Scientist: The target is a FeoA-like domain protein from the Asgard group, with this sequence: MKQLLLLIDIDENKIVLVKEISAGYKAQRFLADLGIHEGERIRVTKNDVGPVIVEVKGTRVAIGRGLAIKVKVLLEE

The starting binder is this nanobody: QVQLVESGGGSVQPGGSLRLSCVVSGYTDNNYSIGWFRQVPGKGLEWVSGISISSGTTYYADSVKGRFTISQDNAKNTVYLQMNSLKPEDTAMYYCAATESPDPDYSVFPYWGKGTQVTVSS

Predicted starting complex, target first:
């Protein structure tokens, strides 16, 4: 069992499983419409300065860092 | 339905300048933010600069600070990226993207343009 982590802390090129999103209603809807919800696997492609960039089902999504701290994940690779 | 159209890309020599434009349509107010991202061939997408439309607050990646300036002309619904002192490593496809929040730190960027190519070589 991997420990629960925050998306903001995930190194580049790692795949994570989304476990919890504690963001407000509008942000949760937008993430879900883009395929980012509990149970989804995403790849962190850039996590340096500015928005965290992920790939979900071949689509790029940029997530503001204040929102990324509210996304809890399990590291899978 | 939000649409973003980039323009202003091209080829320049090192040390040159270009100004990119991002024309925005589909918003009913100024409660959004625009970010510039770039993708270098063979590398991932990276964030370059951002602006909150309502507050005018600007943001830059360290790699472009002092060389790039983001600005807006709300009368034309356009965001600009002035790129000075261009380097070969600035060569990339440049995309503008938009949020549905005036604070980009607490949002996602769901809307993307098709990109405009910038090539810096001698």
């Amino acid at each position: 069992m991997k420990q629960l982590l925050l998306l903001i802390d995930i190194d580049e090129n790692k795949i994570v499983l989304v476990k919890e999103i504690s963001a407000g209603y509008k942000a949760q809807r937008f993430l879900a419409d883009l395929g980012i919800h509990e149970g989804e696997r995403i790849r962190v492609t850039k996590n340096d300065v500015g928005p965290v960039i992920v790939e979900v089902k071949g689509t790029r999504v940029a997530i503001g860092r204040g929102l990324a701290i509210k996304v809890k994940v399990l590291l899978e690779e | 339905q939000v649409q973003l159209v980039e323009s202003g890309g091209g080829s320049v020599q090192p040390g040159g300048s270009l100004r990119l434009s991002c024309v925005v349509s589909g918003y009913t107010d100024n409660n959004y933010s625009i970010g510039w991202f770039r993708q270098v061939p063979g590398k991932g997408l990276e964030w370059v600069s951002g602006i909150s439309i309502s507050s005018g607050t600007t943001y830059y990646a360290d790699s472009v600070k002092g060389r790039f300036t983001i600005s807006q002309d709300n009368a034309k619904n356009t965001v600009y990226l002035q790129m000075n002192s261009l380097k070969p490593e600035d060569t990339a496809m440049y995309y503008c993207a938009a949020t549905e929040s005036p604070d980009p730190d607490y949002s996602v960027f769901p809307y993307w343009g098709k990109g405009t190519q910038v090539t810096v070589s001698s």

With each chain numbered sequentially, not by an antibody scheme, where do they meet?

Colleague: The target offers a helical patch around Phe30 and Leu31, a strand carrying Ala62, and the stretch from Gly64 to Leu67. The binder's CDR3 loop, which includes positions 100 to 111, lies across these, while its framework covers the target's Pro51 and Ile53. All structures and binding outcomes here are computer predictions, not measurements.

Scientist: Is Ser107Tyr + Val108Phe an upgrade over the starting design?

Colleague: No, it's a predicted downgrade. Ser107 makes a backbone hydrogen bond with the target's Gly64, and Val108 nestles against its Phe30, Leu31 and Ile63. The mutant has no reliable pose. Two new rings may crowd the site, but their effects can't be separated.

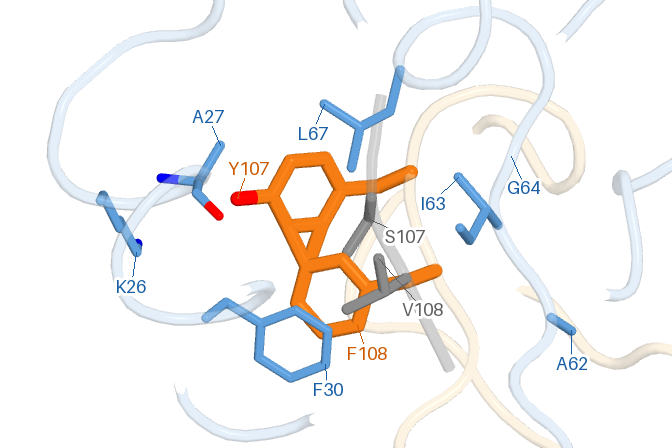
Ser107Tyr + Val108Phe near the target's Phe30, Ile63 and Gly64, with old side chains gray, new ones orange and target residues blue. Only one of the repeated predictions is pictured each time, with dashes for its possible hydrogen bonds; some don't hold up in repeat predictions, and the text doesn't count them.

Scientist: How does Phe109His + Tyr111Glu change affinity?

Colleague: It's expected to lower it. Phe109 rests on the target's Pro51 and Ala62 and pairs backbones with Ala62, while Tyr111 only grazes its Phe30. The mutant can't be placed with confidence. More polar side chains may suit these nonpolar neighbours poorly.

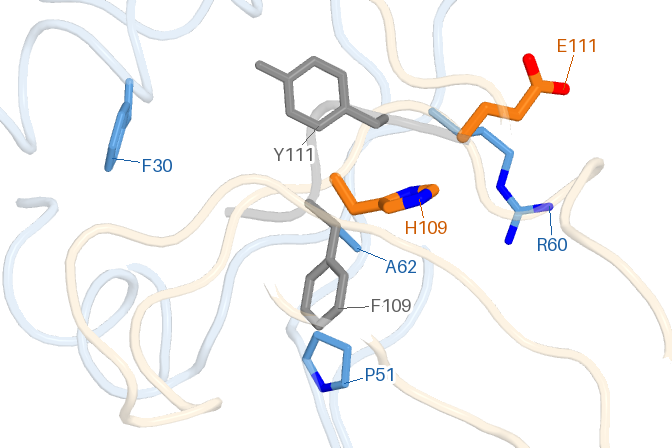
Phe109His + Tyr111Glu with the target's Phe30, Pro51 and Ala62.

Scientist: Does Pro104Asp + Val108Ile reduce affinity?

Colleague: Yes, the prediction is that it does. Pro104 hardly reaches the target's Gly64, whereas Val108 is well packed. With no dependable pose, either a loop loosened by losing proline or the extra bulk of isoleucine could be responsible.

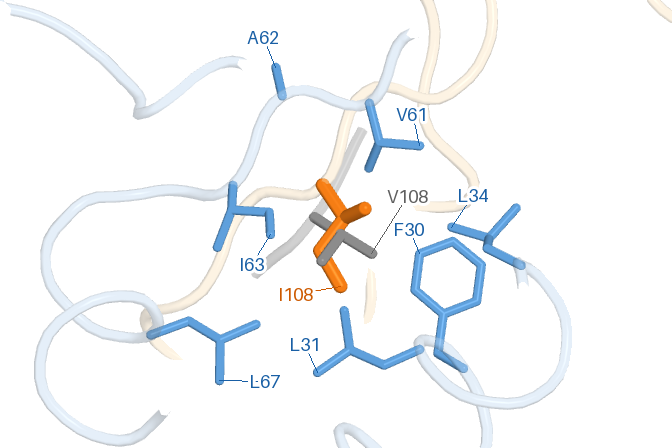
Val108Ile among the target's Phe30, Leu31, Leu34 and Ile63.

Scientist: Would Glu100Lys + Asp105Lys be an upgrade?

Colleague: No, it's modelled as a downgrade. Glu100 touches the target's Phe30 and bonds to its Lys26 through the binder's backbone. Asp105 makes backbone bonds with the target's Gly66 and Leu67. The mutant's placement is uncertain, but two added positive charges could be repelled by the target's Lys26 and Arg65.

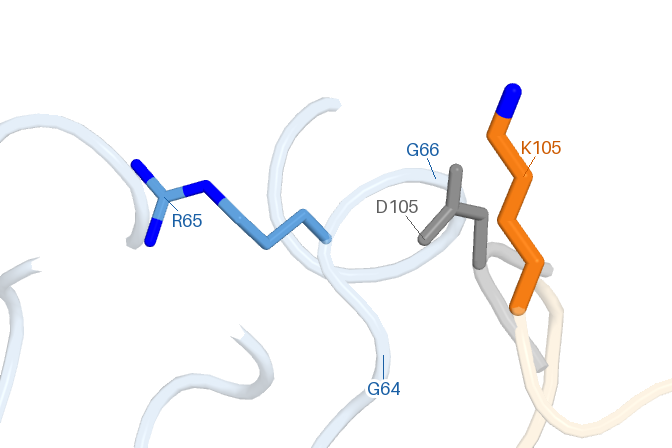
Asp105Lys beside the target's Gly64, Arg65 and Gly66.

Scientist: What does Glu100Val + Ser107Leu do to affinity?

Colleague: It probably lowers it. Both edits put hydrocarbon in place of polar groups, at the positions facing the target's Phe30 and Gly64. No trustworthy pose emerges, so this pair alone can't show which edit costs more.

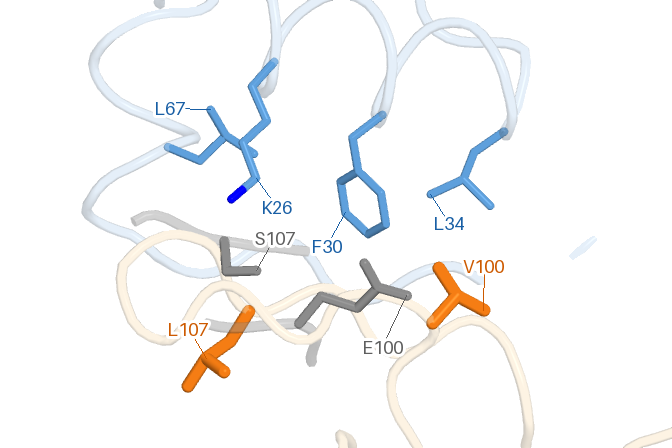
Glu100Val + Ser107Leu with the target's Lys26, Phe30 and Leu67.

Scientist: Does Glu100Thr weaken binding?

Colleague: No, predicted binding stays about the same. Thr100 keeps the contact with the target's Phe30 but loses the bond to its Lys26. The binder's Pro110 and Glu46 reach the target's Leu34 and Lys46 respectively, while Val108 slips off Phe30. These changes seem to cancel, and the starting sequence remains the working design.

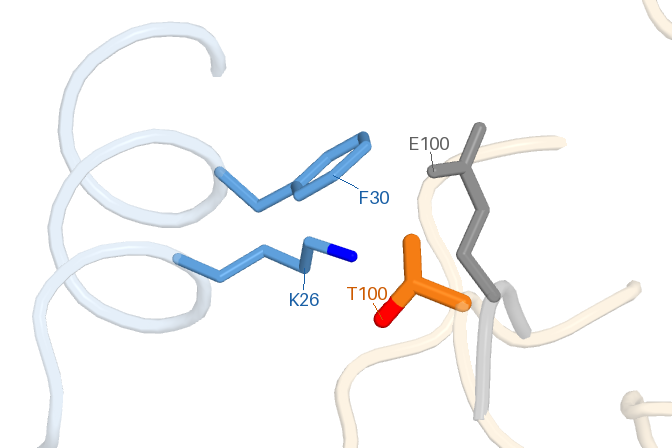
Glu100Thr beside the target's Lys26 and Phe30.

Scientist: Is Tyr106Pro + Phe109Leu an improvement?

Colleague: No, it's a large predicted downgrade. Tyr106 lies on the target's Gly66, and Phe109 on its Pro51 and Ala62. Both rings go, and the mutant has no convincing pose. Proline may distort the neighbouring backbone bonds, or leucine may cover the surface less well.

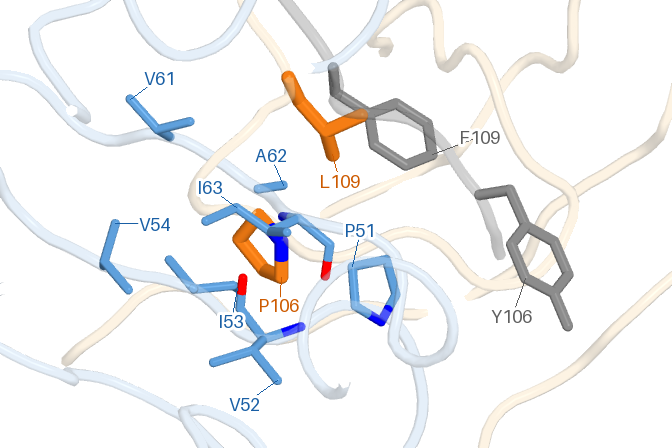
Tyr106Pro + Phe109Leu laid onto the earlier design's pose, with the target's Pro51, Ile53 and Ala62.

Scientist: How does affinity respond to Asp105Gln + Ser107Val?

Colleague: It's expected to fall. Both original residues hold the target's Gly64 to Leu67 stretch by backbone bonds. Side chains influence backbone shape, so either edit might disturb that fit, though the mutant's pose is too uncertain to tell.

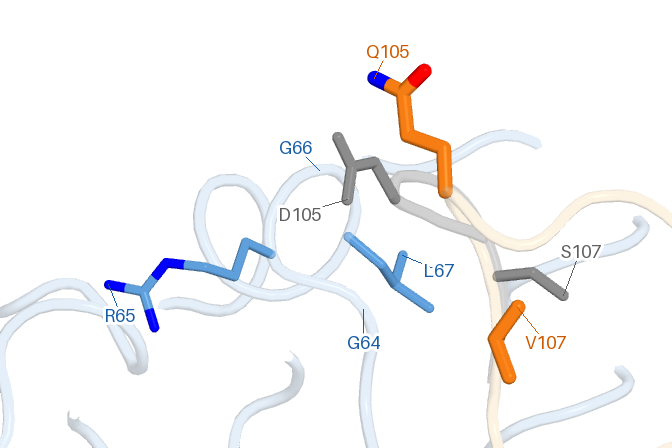
Asp105Gln + Ser107Val near the target's Gly64, Gly66 and Leu67.

Scientist: Does Glu100Val alone reduce affinity?

Colleague: No, it's predicted to raise it greatly, and this becomes the working design. Val100 stays on the target's Phe30 and gives up the bond to Lys26. The binder's Ser101 joins it there, while Pro110 moves from Phe30 to the target's Leu34. Threonine has nearly the same shape yet brings no gain, which suggests that a fully nonpolar side chain suits Phe30. It also implicates Ser107Leu in the earlier pair.

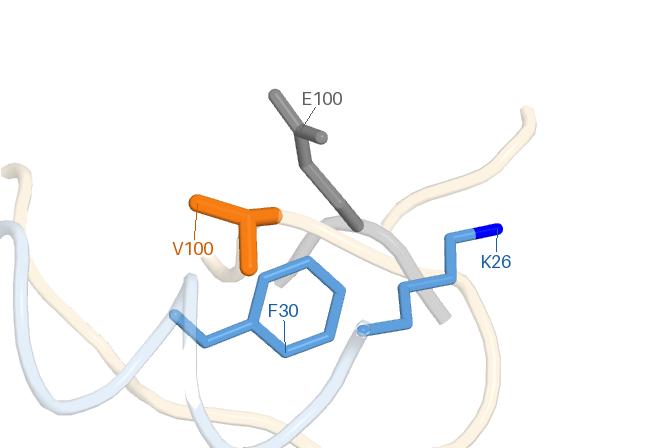
Glu100Val beside the target's Lys26 and Phe30.

Scientist: Is Phe109Ile an upgrade on that?

Colleague: No, it's computed to be a steep downgrade. No credible pose remains once the ring over the target's Pro51 and Ala62 is gone. Isoleucine is hydrophobic too, so this lone edit suggests that shape matters, with a flat ring fitting better than a branched chain.

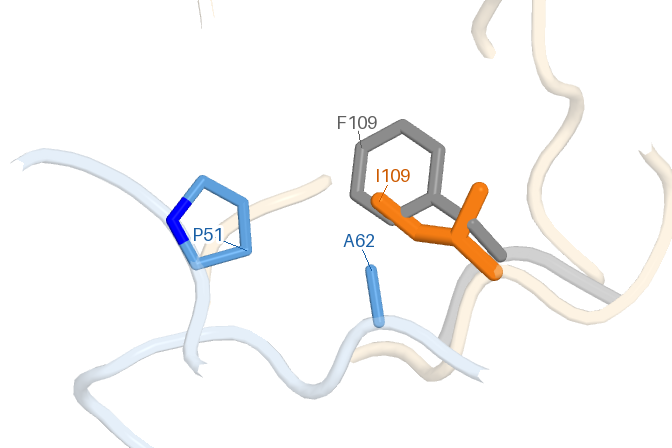
Phe109Ile with the target's Pro51 and Ala62.

Scientist: How does Tyr106Gln + Phe109Tyr change affinity?

Colleague: It probably raises it, and both edits enter the working design. Gln106 still covers the target's Gly66 and adds a hydrogen bond to its Lys70. Tyr109 preserves the packing on Pro51 and Ala62 and the backbone pairing. The binder's Asp105 side chain also gains a bond to the Gly66 backbone. The new polar contacts may explain the gain, but neither edit is isolated.

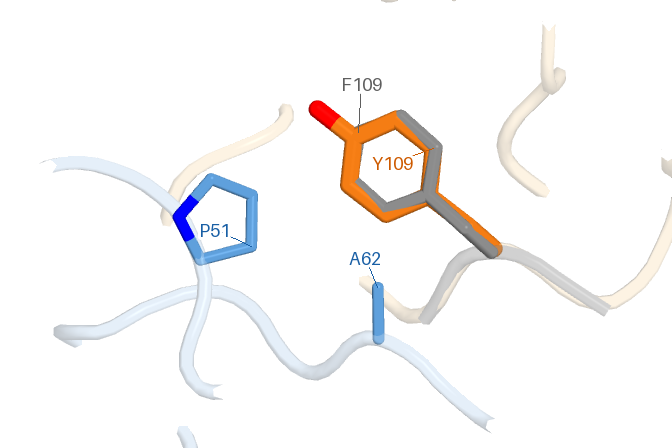
Phe109Tyr with the target's Pro51 and Ala62.

Scientist: Does Ser107Phe + Val108Pro cost affinity?

Colleague: No, modelled affinity rises, and both are carried forward. Phe107 keeps the backbone bond with the target's Gly64 and adds packing on its Lys26 and Ala27. Pro108 retains valine's contacts with the target's Phe30, Leu31 and Leu34, trading Ile63 for Leu67. The binder's Asp105 gains a bond to the target's Arg65 backbone, and Pro110 replaces Ser101 on Phe30. Proline may brace the loop so that a ring fits next door, although the credit belongs to the pair.

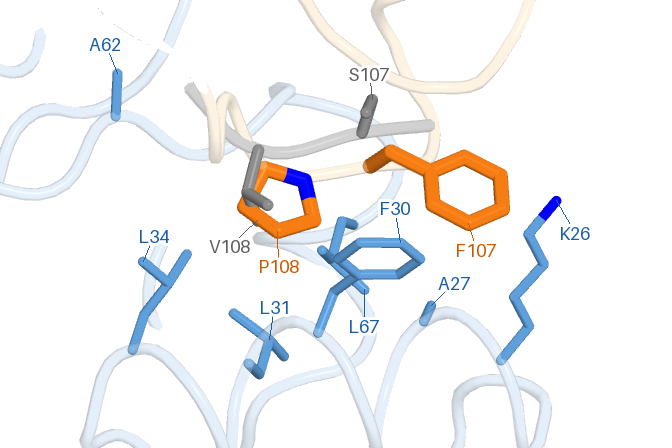
Ser107Phe + Val108Pro against the target's Lys26, Ala27, Phe30, Leu31 and Leu67.

Scientist: Is Phe107Trp an upgrade over the working design?

Colleague: No, it's a predicted downgrade. Trp107 keeps phenylalanine's contacts and also reaches the target's Phe30, while the binder's Asp105 switches from side chain to backbone in bonding to Arg65. The bigger ring may nudge the loop out of its best fit, despite touching more.

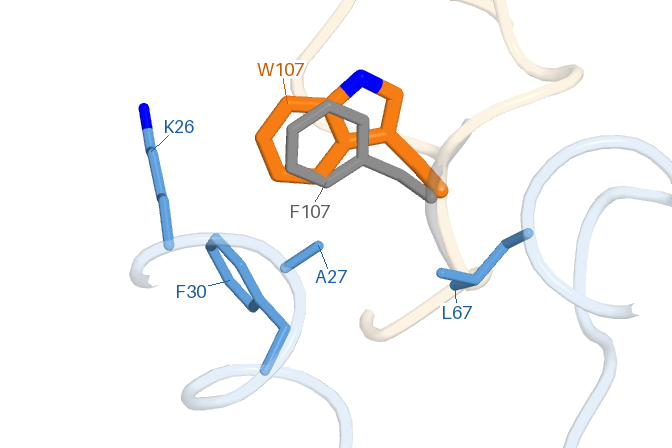
Phe107Trp with the target's Lys26, Ala27 and Phe30.

Scientist: What does Tyr109Met do to affinity?

Colleague: It's expected to lower it sharply. Tyr109 lies on the target's Pro51 and Ala62, and with methionine there the binder has no dependable pose. As with isoleucine, a nonpolar chain seems a poor substitute for the ring.

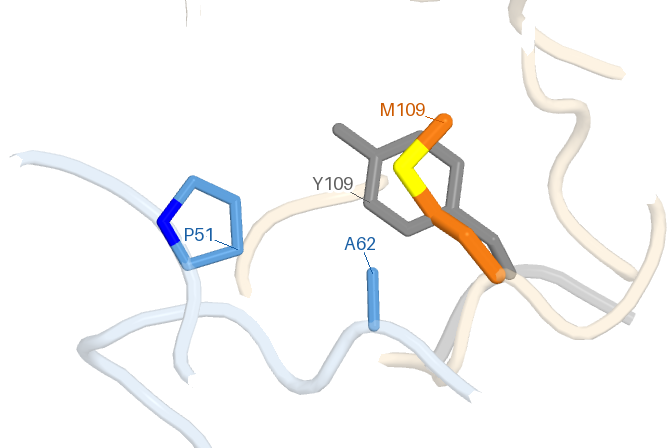
Tyr109Met with the target's Pro51 and Ala62.

Scientist: Does Pro104Phe + Phe107Leu reduce affinity?

Colleague: Yes, by a large predicted margin. Phe104 merely brushes the target's Gly64, as proline does. Leu107 keeps the old contacts and adds the target's Phe30. However, the binder's Asp105 loses its side-chain bonds to the Arg65 and Gly66 backbone, now packing on Gly64, and Gln106 leaves Gly66. Either edit could be unsettling that part of the loop.

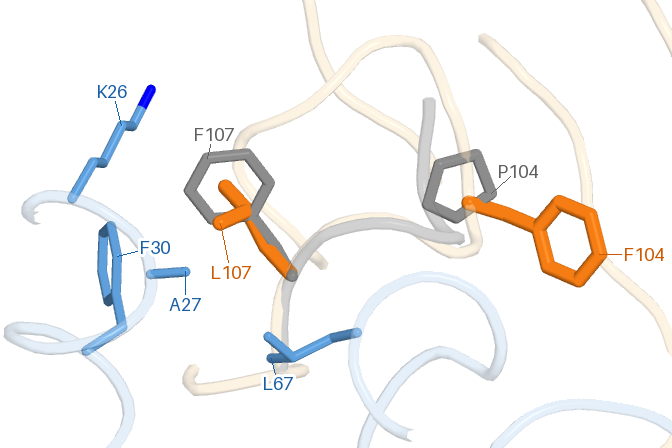
Pro104Phe + Phe107Leu with the target's Lys26, Ala27 and Phe30.

Scientist: Would Val100Phe + Phe107Tyr be an upgrade?

Colleague: No, it's modelled as a major downgrade. Val100 now packs against the target's Lys26 and Phe30, whereas Phe100 stays on Phe30 and meets Lys26 through a backbone bond. Tyr107 keeps the old contacts and adds Phe30. The contacts don't explain the drop, though crowding around Phe30 is possible.

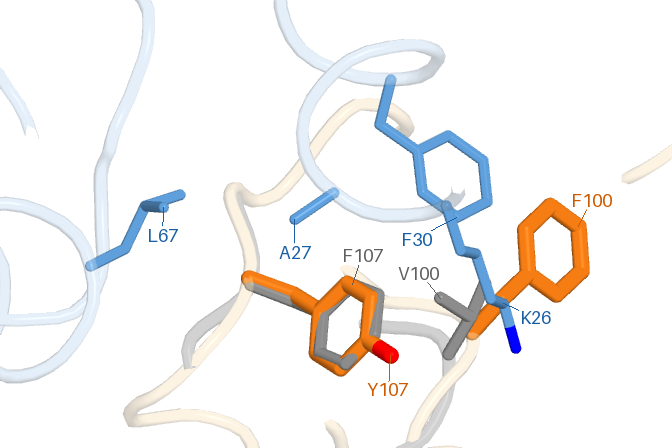
Val100Phe + Phe107Tyr around the target's Lys26, Ala27 and Phe30.

Scientist: How does Pro104Ser + Tyr109Thr change affinity?

Colleague: It probably lowers it a great deal. The binder shifts, leaving Ser104 with no stable contact and Thr109 only skimming the target's Val61, Ala62 and Ile63. Gone are the Tyr109 backbone pairing, the Phe107 bond to Gly64, the Asp105 bond to Arg65, and the salt bridge from the binder's Glu46 to the target's Lys46. That fits the apparent need for a ring at 109, though losing proline may contribute.

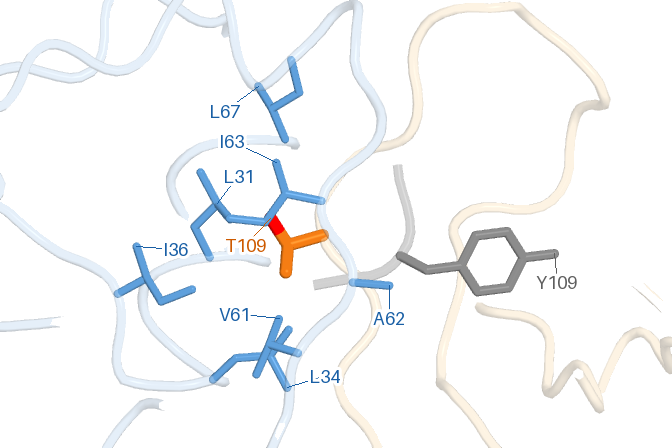
Tyr109Thr, with the old binder laid onto the new pose, near the target's Val61, Ala62 and Ile63.

Scientist: Does Pro104Tyr weaken binding?

Colleague: Yes, it's predicted to. Tyrosine, like proline, scarcely touches the target's Gly64. The binder's neighbouring Asp105 packs on Gly64 but loses its side-chain bond to the Gly66 backbone, as it does in the Phe104 mutant. Proline probably helps by shaping the loop.

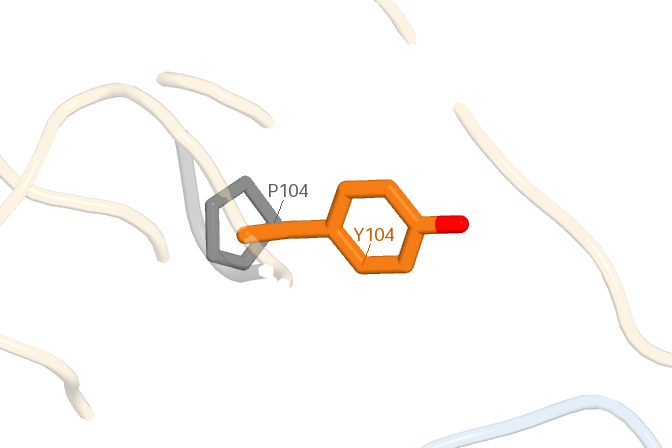
Pro104Tyr, with no target residue close enough to be drawn.

Scientist: Which design comes out best overall?

Colleague: The one carrying Glu100Val + Tyr106Gln + Ser107Phe + Val108Pro + Phe109Tyr. It has a confidently modelled interface and is predicted to bind far better than the start. Its sequence is: QVQLVESGGGSVQPGGSLRLSCVVSGYTDNNYSIGWFRQVPGKGLEWVSGISISSGTTYYADSVKGRFTISQDNAKNTVYLQMNSLKPEDTAMYYCAATVSPDPDQFPYPYWGKGTQVTVSS

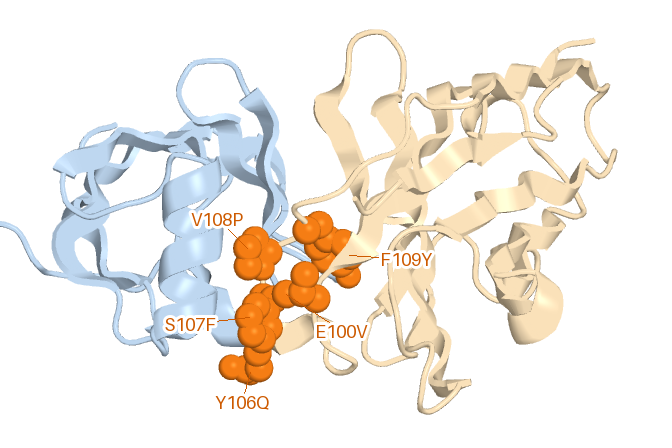
The whole final complex, with the target pale blue, the binder pale orange and the side chains that differ from the start as orange spheres.

Scientist: So what does this target want from a binder?

Colleague: The predictions favor a CDR3 that combines backbone hydrogen bonds with closely fitted nonpolar packing. Position 109 needs a ring, phenylalanine or tyrosine, over the target's Pro51 and Ala62. Small, nonpolar valine at 100 suits the target's Phe30, and Phe107 with Pro108 covers the helical patch from Lys26 to Leu34. Asp105 and Gln106 supply polar contacts to the target's Arg65 and Gly66 backbone and its Lys70, apparently supported by Pro104.

The binder's framework completes the interface, though no edit tests it. Phe37, Leu45, Trp47 and Trp112 pack on the surface around the target's Pro51, Ile53 and Ala62, while Gln39 bonds to its Arg60 and Glu46 to its Lys46.

The predictions argue against a nonaromatic residue at 109, tryptophan at 107 and replacing Pro104. Added lysines at 100 and 105, or extra bulk at 100 or 108, also look unfavorable, though that evidence comes only from paired edits.